The target is a DUF6968 domain-containing protein from an unclassified Devosia.

Target sequence: MIIGMRELTAICKSGEHKTVALQLEAPVESEGAWRCWYEIRWPEDEWPAQLTRSFAYGVDSLSAIQMGLMKLGAELHFSSYHKEGKLYWTAGQIGYGVIVPRDARDLLRGEDARYLG

Starting minibinder: MDRLEELRILARFFKFSVPGPRTPKGYRLYLEEVAEFARNKGLDVELALAVAERVYREVRRRR

Co-folded model of the target and the binder:
Amino acid sequence: MIIGMRELTAICKSGEHKTVALQLEAPVESEGAWRCWYEIRWPEDEWPAQLTRSFAYGVDSLSAIQMGLMKLGAELHFSSYHKEGKLYWTAGQIGYGVIVPRDARDLLRGEDARYLG
Amino acid sequence: MDRLEELRILARFFKFSVPGPRTPKGYRLYLEEVAEFARNKGLDVELALAVAERVYREVRRRR
């Protein structure tokens, strides 16, 4: 079950602006561990795959959600689109409104660096 | 992307997955998370796990 979504826009190599779809799923418990799955659907291959799908572990459902959101944020900020300034949420702005782990705060730019760092 | 840059990105990314408590269960779950990440990205799973194990030791040494 999806519990959060956002659409960003990437400026592709062709110059075309295409949707980057973000999704966070409801945490699930299995064998005493909580996993929160997330996805990033890139418009073209982003190192090394077009679909990013993974999860974060948590000792409870809240921890799994927090870690899942932070890992999703880290993946966005490690992307080539972010590094090249070709990823945006609101036209003409840099910043995606997604939190990151402490060790990734140096990657925040624009509105994110102002309001989330 | 060259192999050294790939390894640097992996090391930094896996650092976020290292669990706080030092337990055998936490370690196994951490490696499971890394393996799934590698499979999803089409990466060499054994290489990713080797990088992840080094990252785990480094994080634990600093704590």

Every structure and outcome described here was predicted by computation, and none was measured in an assay.

The first trial made the substitution G26A in the binder's second helix. The starting design could not be placed reliably on the target, so G26 had no known partners. Predicted affinity was essentially unchanged. Alanine generally suits a helix better than glycine does, but the variant had no dependable pose either, and the starting design remained the current lead.

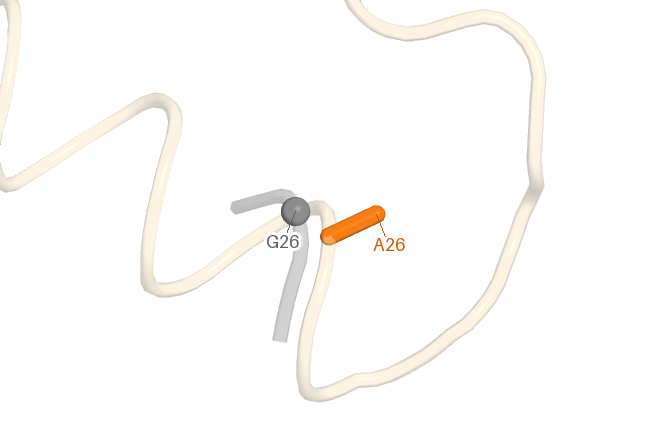
Close-up of G26A, with the old side chain gray and the new one orange; target residues, blue in these views, are too distant to be drawn here. Here and below, any dashes link polar atoms that lie close in one sampled model; only those that persist from model to model count as bonds in the text.

Trial 2 tested E33L in the same helix, exchanging an acid with no assignable contacts for a hydrophobic residue. Predicted affinity was lower, and the substitution was dropped. With neither design settling on the target, there were no contacts to explain the difference.

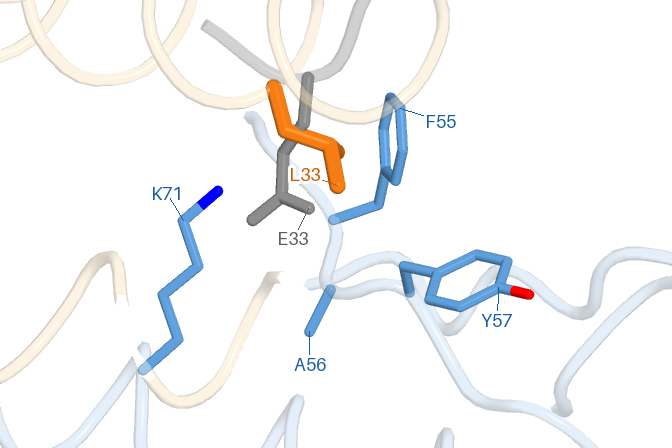
Close-up of E33L with target residues F55, A56, Y57 and K71.

Trial 3 combined K25Q and L29M, one turn apart on the second helix, where the old residues likewise had no known partners. Predicted affinity was higher, and this variant became the current lead. A defined pose now appeared. The binder's Q25 hydrogen-bonded to target Y57 and the backbone of target G32, while its M29 lay against target A33, R35 and Y57. A neutral amide and a flexible, unbranched side chain may have suited this largely strand-built surface, though their contributions could not be separated.

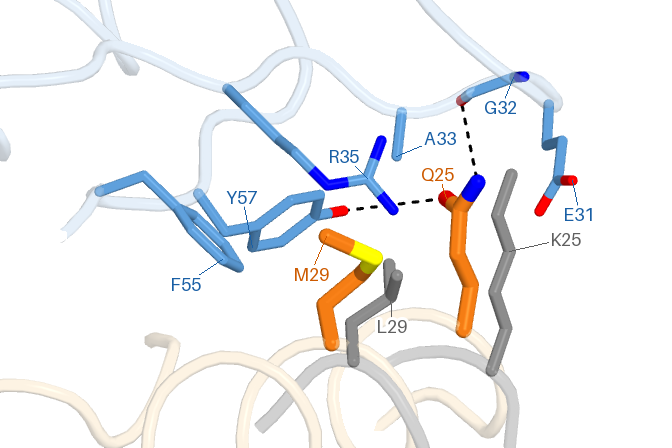
Close-up of K25Q and L29M with target residues E31, G32, A33, R35, F55 and Y57.

In trial 4 the substitutions were E32D and E33V. Binder E32 had formed a salt bridge with target R35 and rested on F55. Binder E33 had packed against target F55 and A56, hydrogen-bonded to the Y57 backbone and paired with K71. Predicted affinity stayed about level, so the current lead was retained. The variant sat differently, with D32 only grazing target Y57 and V33 lying on target F55 and Y57. Nonpolar packing may have offset the two lost salt bridges, but the altered pose made that hard to judge.

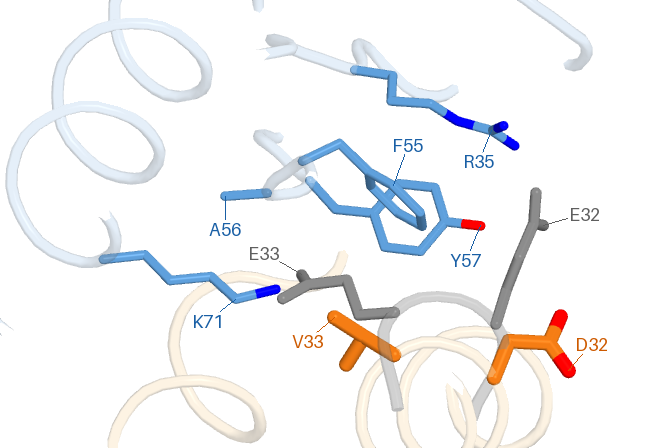
Close-up of E32D and E33V with target residues R35, F55, A56, Y57 and K71.

Trial 5 reversed two charges with E33R and K41E. Binder E33 had been paired with target K71, while binder K41 had made a salt bridge to target E75 and a hydrogen bond to T52. Predicted affinity was much lower, and the pair was discarded. No reliable pose remained. In the previous arrangement, each new side chain would have faced its own charge on the target helix, so repulsion at either or both sites was a likely cause.

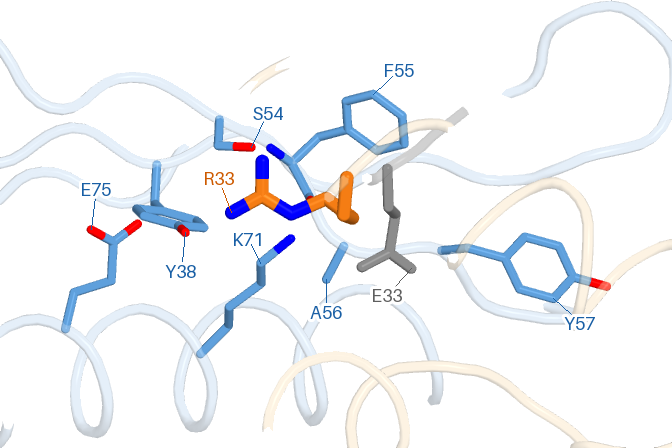
Close-up of E33R, with the variant laid onto the earlier design's pose, among target residues including F55, Y57, K71 and E75.

Q25I and E32Q made up trial 6. The old glutamine had hydrogen-bonded to target G32 and Y57, and the old glutamate had bridged to target R35. The variant was set aside with a lower predicted affinity. I25 packed on target Y57 and G58, and Q32 hydrogen-bonded to target Y57. Binder P24 reached target V59, while binder M29 traded target R35 for E31. Isoleucine has no side-chain hydrogen-bonding groups and glutamine has no charge, and the new contacts apparently did not repay those losses.

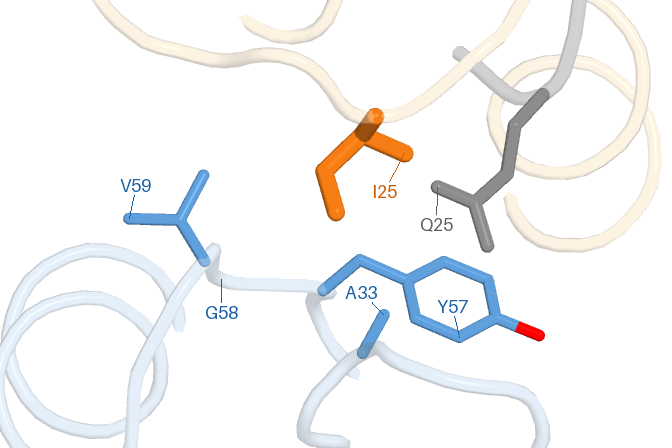
Close-up of Q25I, with the old binder laid onto the new pose, beside target residues A33, Y57, G58 and V59.

Trial 7 paired R12L, in the first helix, with K41E. Binder R12 had lain on target F78, hydrogen-bonded to the D103 backbone and formed a salt bridge with D106; binder K41 had engaged target T52 and E75. The result was a far lower predicted affinity, and neither change was kept. Again the binder lacked a dependable pose. Leucine could imitate arginine's nonpolar stem but not its charged tip. However, K41E had also been present in the collapse of trial 5, so the cost of R12L itself remained unknown.

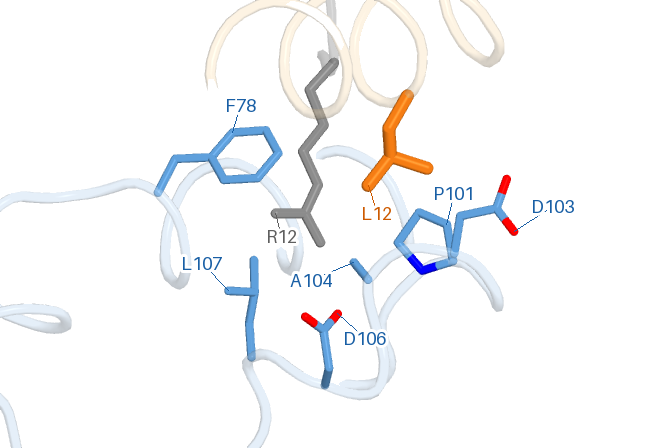
Close-up of R12L with target residues F78, P101, D103, A104, D106 and L107.

Trial 8 made the single substitution F37Y in the second helix, where the phenylalanine had only brushed target S54 and E75. Predicted affinity came out lower, leaving the current lead in place. Y37 both packed against target E75 and hydrogen-bonded to it, so the contacts did not explain the decline. An added hydrogen bond need not be a net gain, since its partners must give up bonds to water.

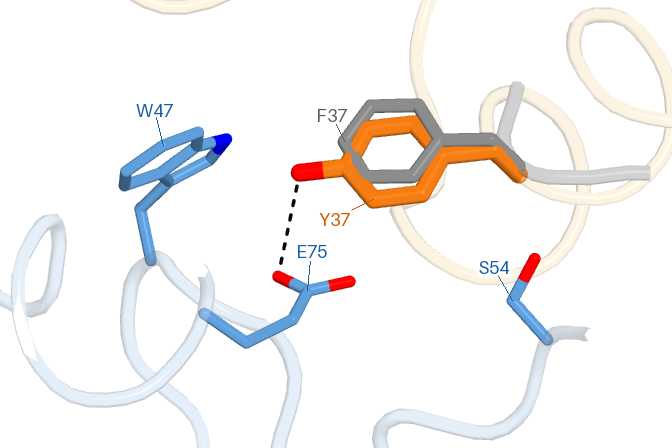
Close-up of F37Y with target residues W47, S54 and E75.

Trial 9 introduced E5K and F16L into the first helix. Binder E5 had been in marginal contact with target K83, and binder F16 had nestled among target A74, F78, P101, D103 and A104. Predicted affinity was sharply lower, and the variant was rejected. It could not be placed reliably. A lysine near target K83 may have been repelled, or the branched leucine may have fitted the hollow poorly; the trial could not distinguish these possibilities.

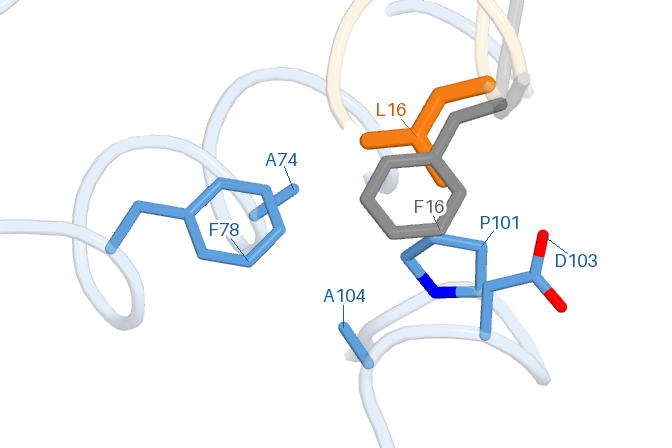
Close-up of F16L with target residues A74, F78, P101, D103 and A104.

Trial 10 returned to G26A, now in a binder whose glycine lay just within reach of target Y57. Predicted affinity was higher, and A26 joined Q25 and M29 in the current lead. The added methyl group packed on target Y57, and binder Q25 gained a hydrogen bond to the backbone of target E31. Alanine probably filled a small gap and may have steadied the helix. The same substitution had done nothing in trial 1, which suggested that it needed a settled interface to be useful.

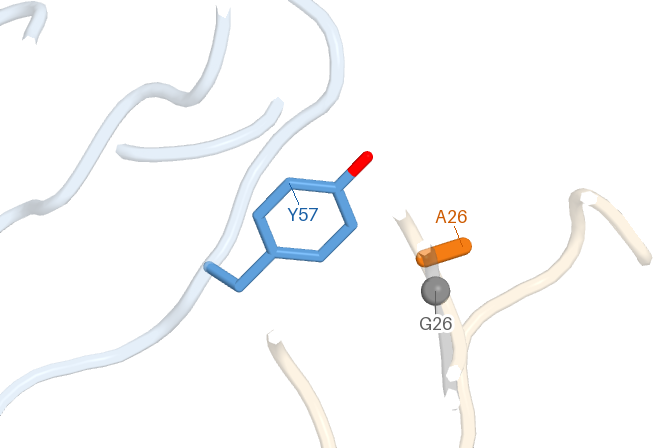
Close-up of G26A with target residue Y57.

Trial 11 tested F16A with E36L. Binder F16 had occupied the hollow around target F78 and P101, and binder E36 had lain across target W37 and F55. This combination had lower predicted affinity and was not kept. A16 touched only target P101, while L36 retained both aromatic partners and added target S54. Elsewhere, binder P19 left target Y57, and binder N40 lost its hydrogen bond to the target L51 backbone and its packing on R53. That loosening along the strand may have mattered, but could not be assigned to one substitution.

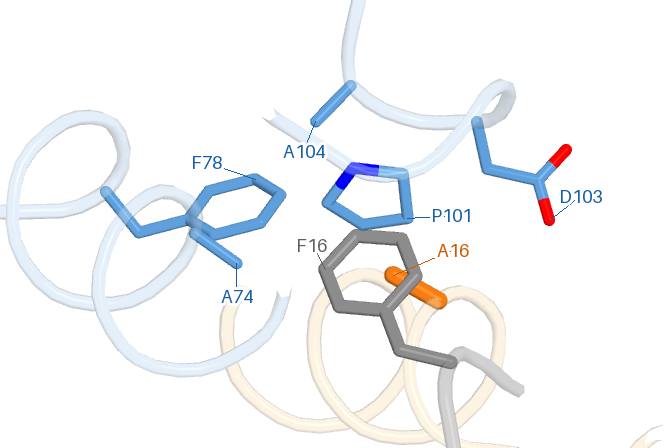
Close-up of F16A with target residues A74, F78, P101, D103 and A104.

In trial 12, P21E and M29A changed a loop proline that had rested on target V59 and the methionine that had spanned target A33, R35 and Y57. Predicted affinity was far lower, and the current lead stood. E21 still touched target V59, but A29 reached only target Y57. Binder Q25 lost its bond to target E31, although binder F13 gained contact with target K71. Alanine was probably too short to cover the methionine's patch, and removing proline may also have loosened the loop.

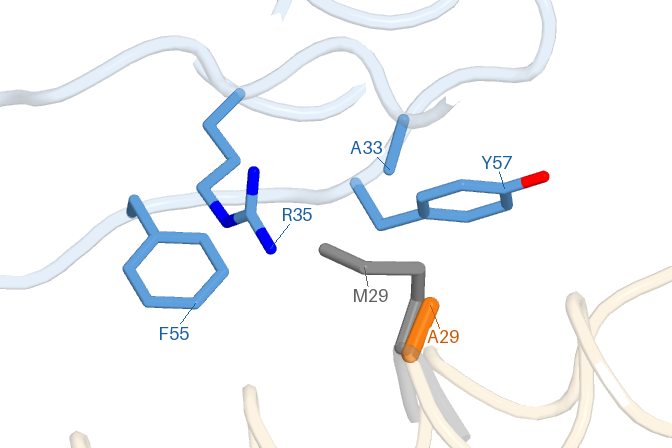
Close-up of M29A with target residues A33, R35, F55 and Y57.

Trial 13 removed two acids through E33Q and E36L. Binder E33 had contacted target F55, A56, Y57 and K71, and binder E36 had covered target W37 and F55. With predicted affinity lower, the pair was dropped. Q33 kept the hydrogen bond to the target Y57 backbone but not the salt bridge, and L36 exchanged target W37 for S54. The pose shifted, bringing binder M1 to target K83 and L107 and placing binder R3 near the like-charged K83. Binder R12 lost target F78, D103 and D106, a plausible source of the decline.

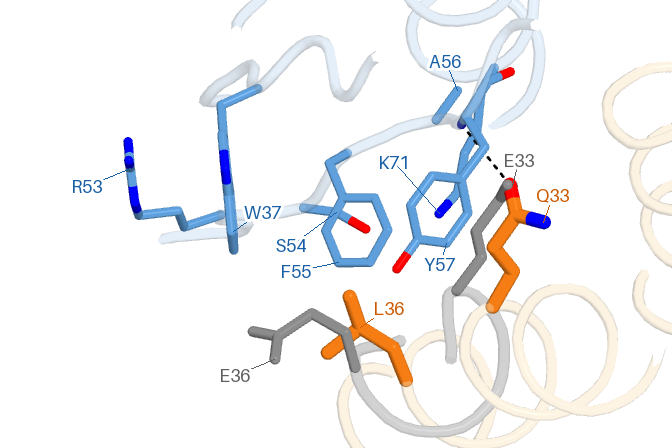
Close-up of E33Q and E36L with target residues W37, R53, S54, F55, A56, Y57 and K71.

Trial 14 coupled S17T with E33Q. The serine, in the first helix, had only skimmed target K71, with which the glutamate had formed its salt bridge. Predicted affinity was higher, and both substitutions entered the current lead. T17 still made little contact. Q33 packed on target F55, A56 and Y57 and hydrogen-bonded to both K71 and the Y57 backbone. Binder Q25 gained packing on target A33 and a hydrogen bond to Y57, and binder F37 settled against target E75. The amide seemed an adequate replacement for the acid, although neither substitution could be credited alone. This also cast suspicion on E36L in trial 13.

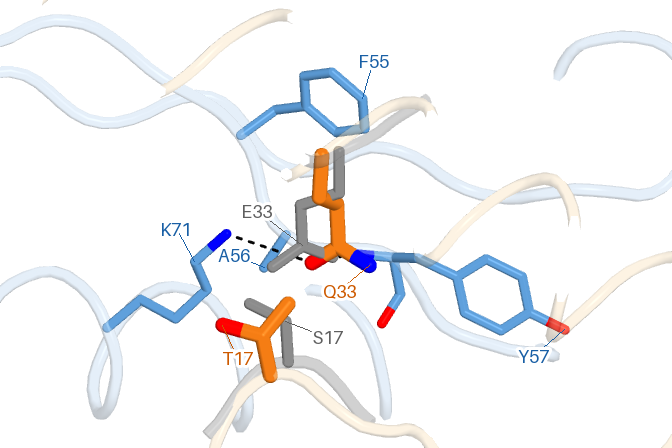
Close-up of S17T and E33Q with target residues F55, A56, Y57 and K71.

Trial 15 brought together M29A and F37Y. Binder M29 by then covered target A33, R35, F55 and Y57, and binder F37 leaned on target E75. A much lower predicted affinity ruled the variant out. Y37 kept the contact with target E75, but A29 held only target Y57, and binder Q25 lost its packing on target A33 and its bond to Y57. The resemblance to trial 12 implicated the missing methionine, though F37Y may have contributed.

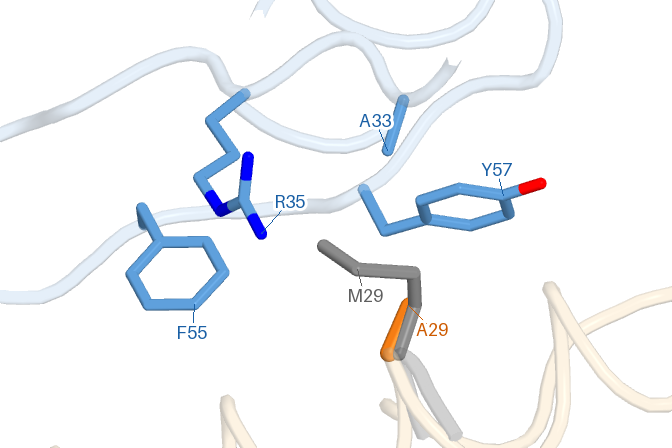
Close-up of M29A with target residues A33, R35, F55 and Y57.

Trial 16 combined F16A and F37Y, replacing phenylalanines that had touched target A74, F78, P101 and A104 in the first case and target E75 in the second. Predicted affinity was higher, making this the current lead. A16 touched only target P101, and Y37 stayed on target E75. Binder T17 now packed on target K71 and binder Q25 on target Y57, while binder Q33 lost its packing on target A56 and Y57 and its bond to K71. These contacts offered no clear explanation. Both substitutions had appeared in variants with lower predicted affinity, so their value seemed to depend on the surrounding sequence.

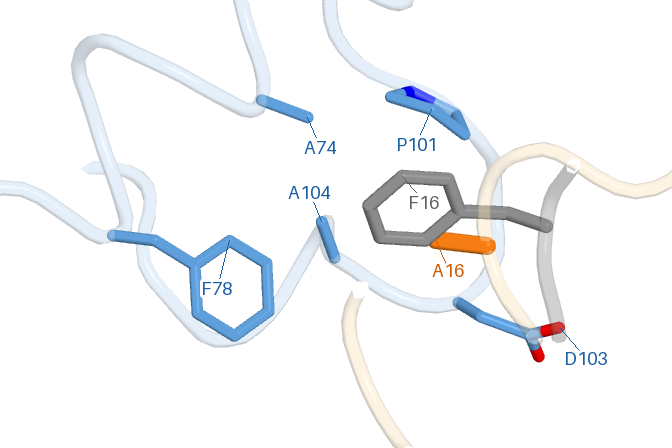
Close-up of F16A with target residues A74, F78, P101, D103 and A104.

Trial 17 tried E36L with R54E. Binder E36 had packed on target W37 and F55, while binder R54, in the third helix, had no lasting target contact. Predicted affinity was far lower, and neither substitution was adopted. L36 kept only target F55, and E54 also lacked a steady partner. The pose shifted, with binder M1 meeting target L107 and binder E6 meeting target F78 and K83, while binder R12 again lost all three partners. Every variant carrying L36 had lost contacts elsewhere, suggesting that glutamate helped seat the binder. E36L was never tested alone, however, and R54E could have affected the binder's own fold.

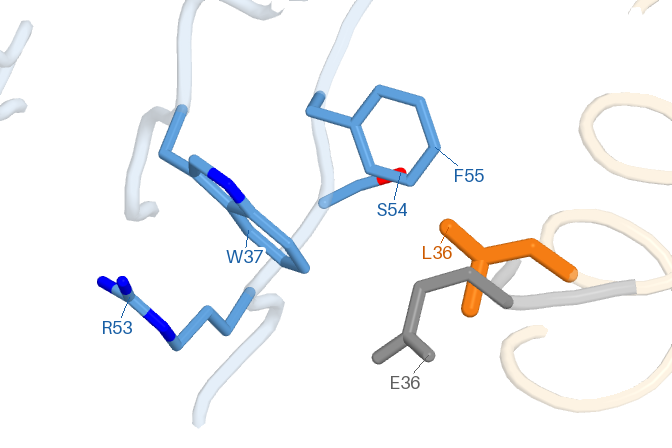
Close-up of E36L with target residues W37, R53, S54 and F55.

The best design overall came from trial 16 and carried F16A, S17T, K25Q, G26A, L29M, E33Q and F37Y. Its predicted affinity was far higher than that of the start, and its interface was modelled with confidence.

Final sequence: MDRLEELRILARFFKATVPGPRTPQAYRMYLEQVAEYARNKGLDVELALAVAERVYREVRRRR

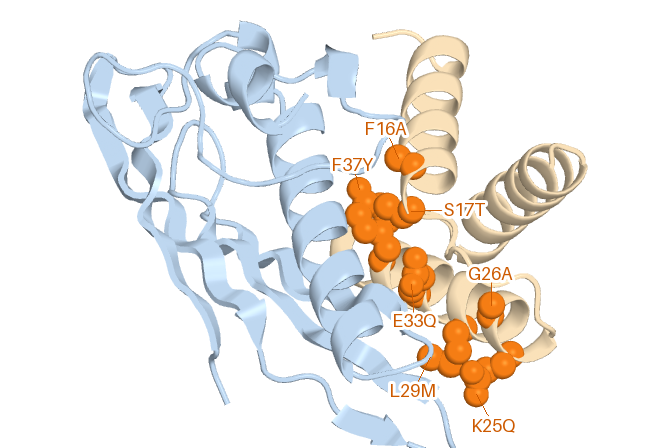
The final complex, with the target pale blue, the binder pale orange and the side chains that differ from the start as orange spheres.

The predictions favored a binder whose second helix covered the target's strands around F55 and Y57. That meant a hydrogen-bonding amide at binder position 25, a small alanine at 26 and a long, flexible methionine at 29. Binder E32 paired with target R35, Q33 bonded to the target Y57 backbone, and E36 lay over target W37 and F55, although the charges at 32 and 33 were not indispensable. Further along, binder N40 bonded to the backbone of target L51 and R53, and positively charged K41 met target E75.

In the first helix, the favored design placed nonpolar I9 and F13 against target F78, with R12 reaching target D103 and D106; I9 and F13, like N40, were never varied. Alanine at binder position 16, threonine at 17 and tyrosine at 37 were favored only in combination with other changes. The predictions argued against shortening binder M29, putting leucine at 36, stripping the charge from R12, or setting like charges opposite target K71 and E75, though each of these cautions came from paired substitutions.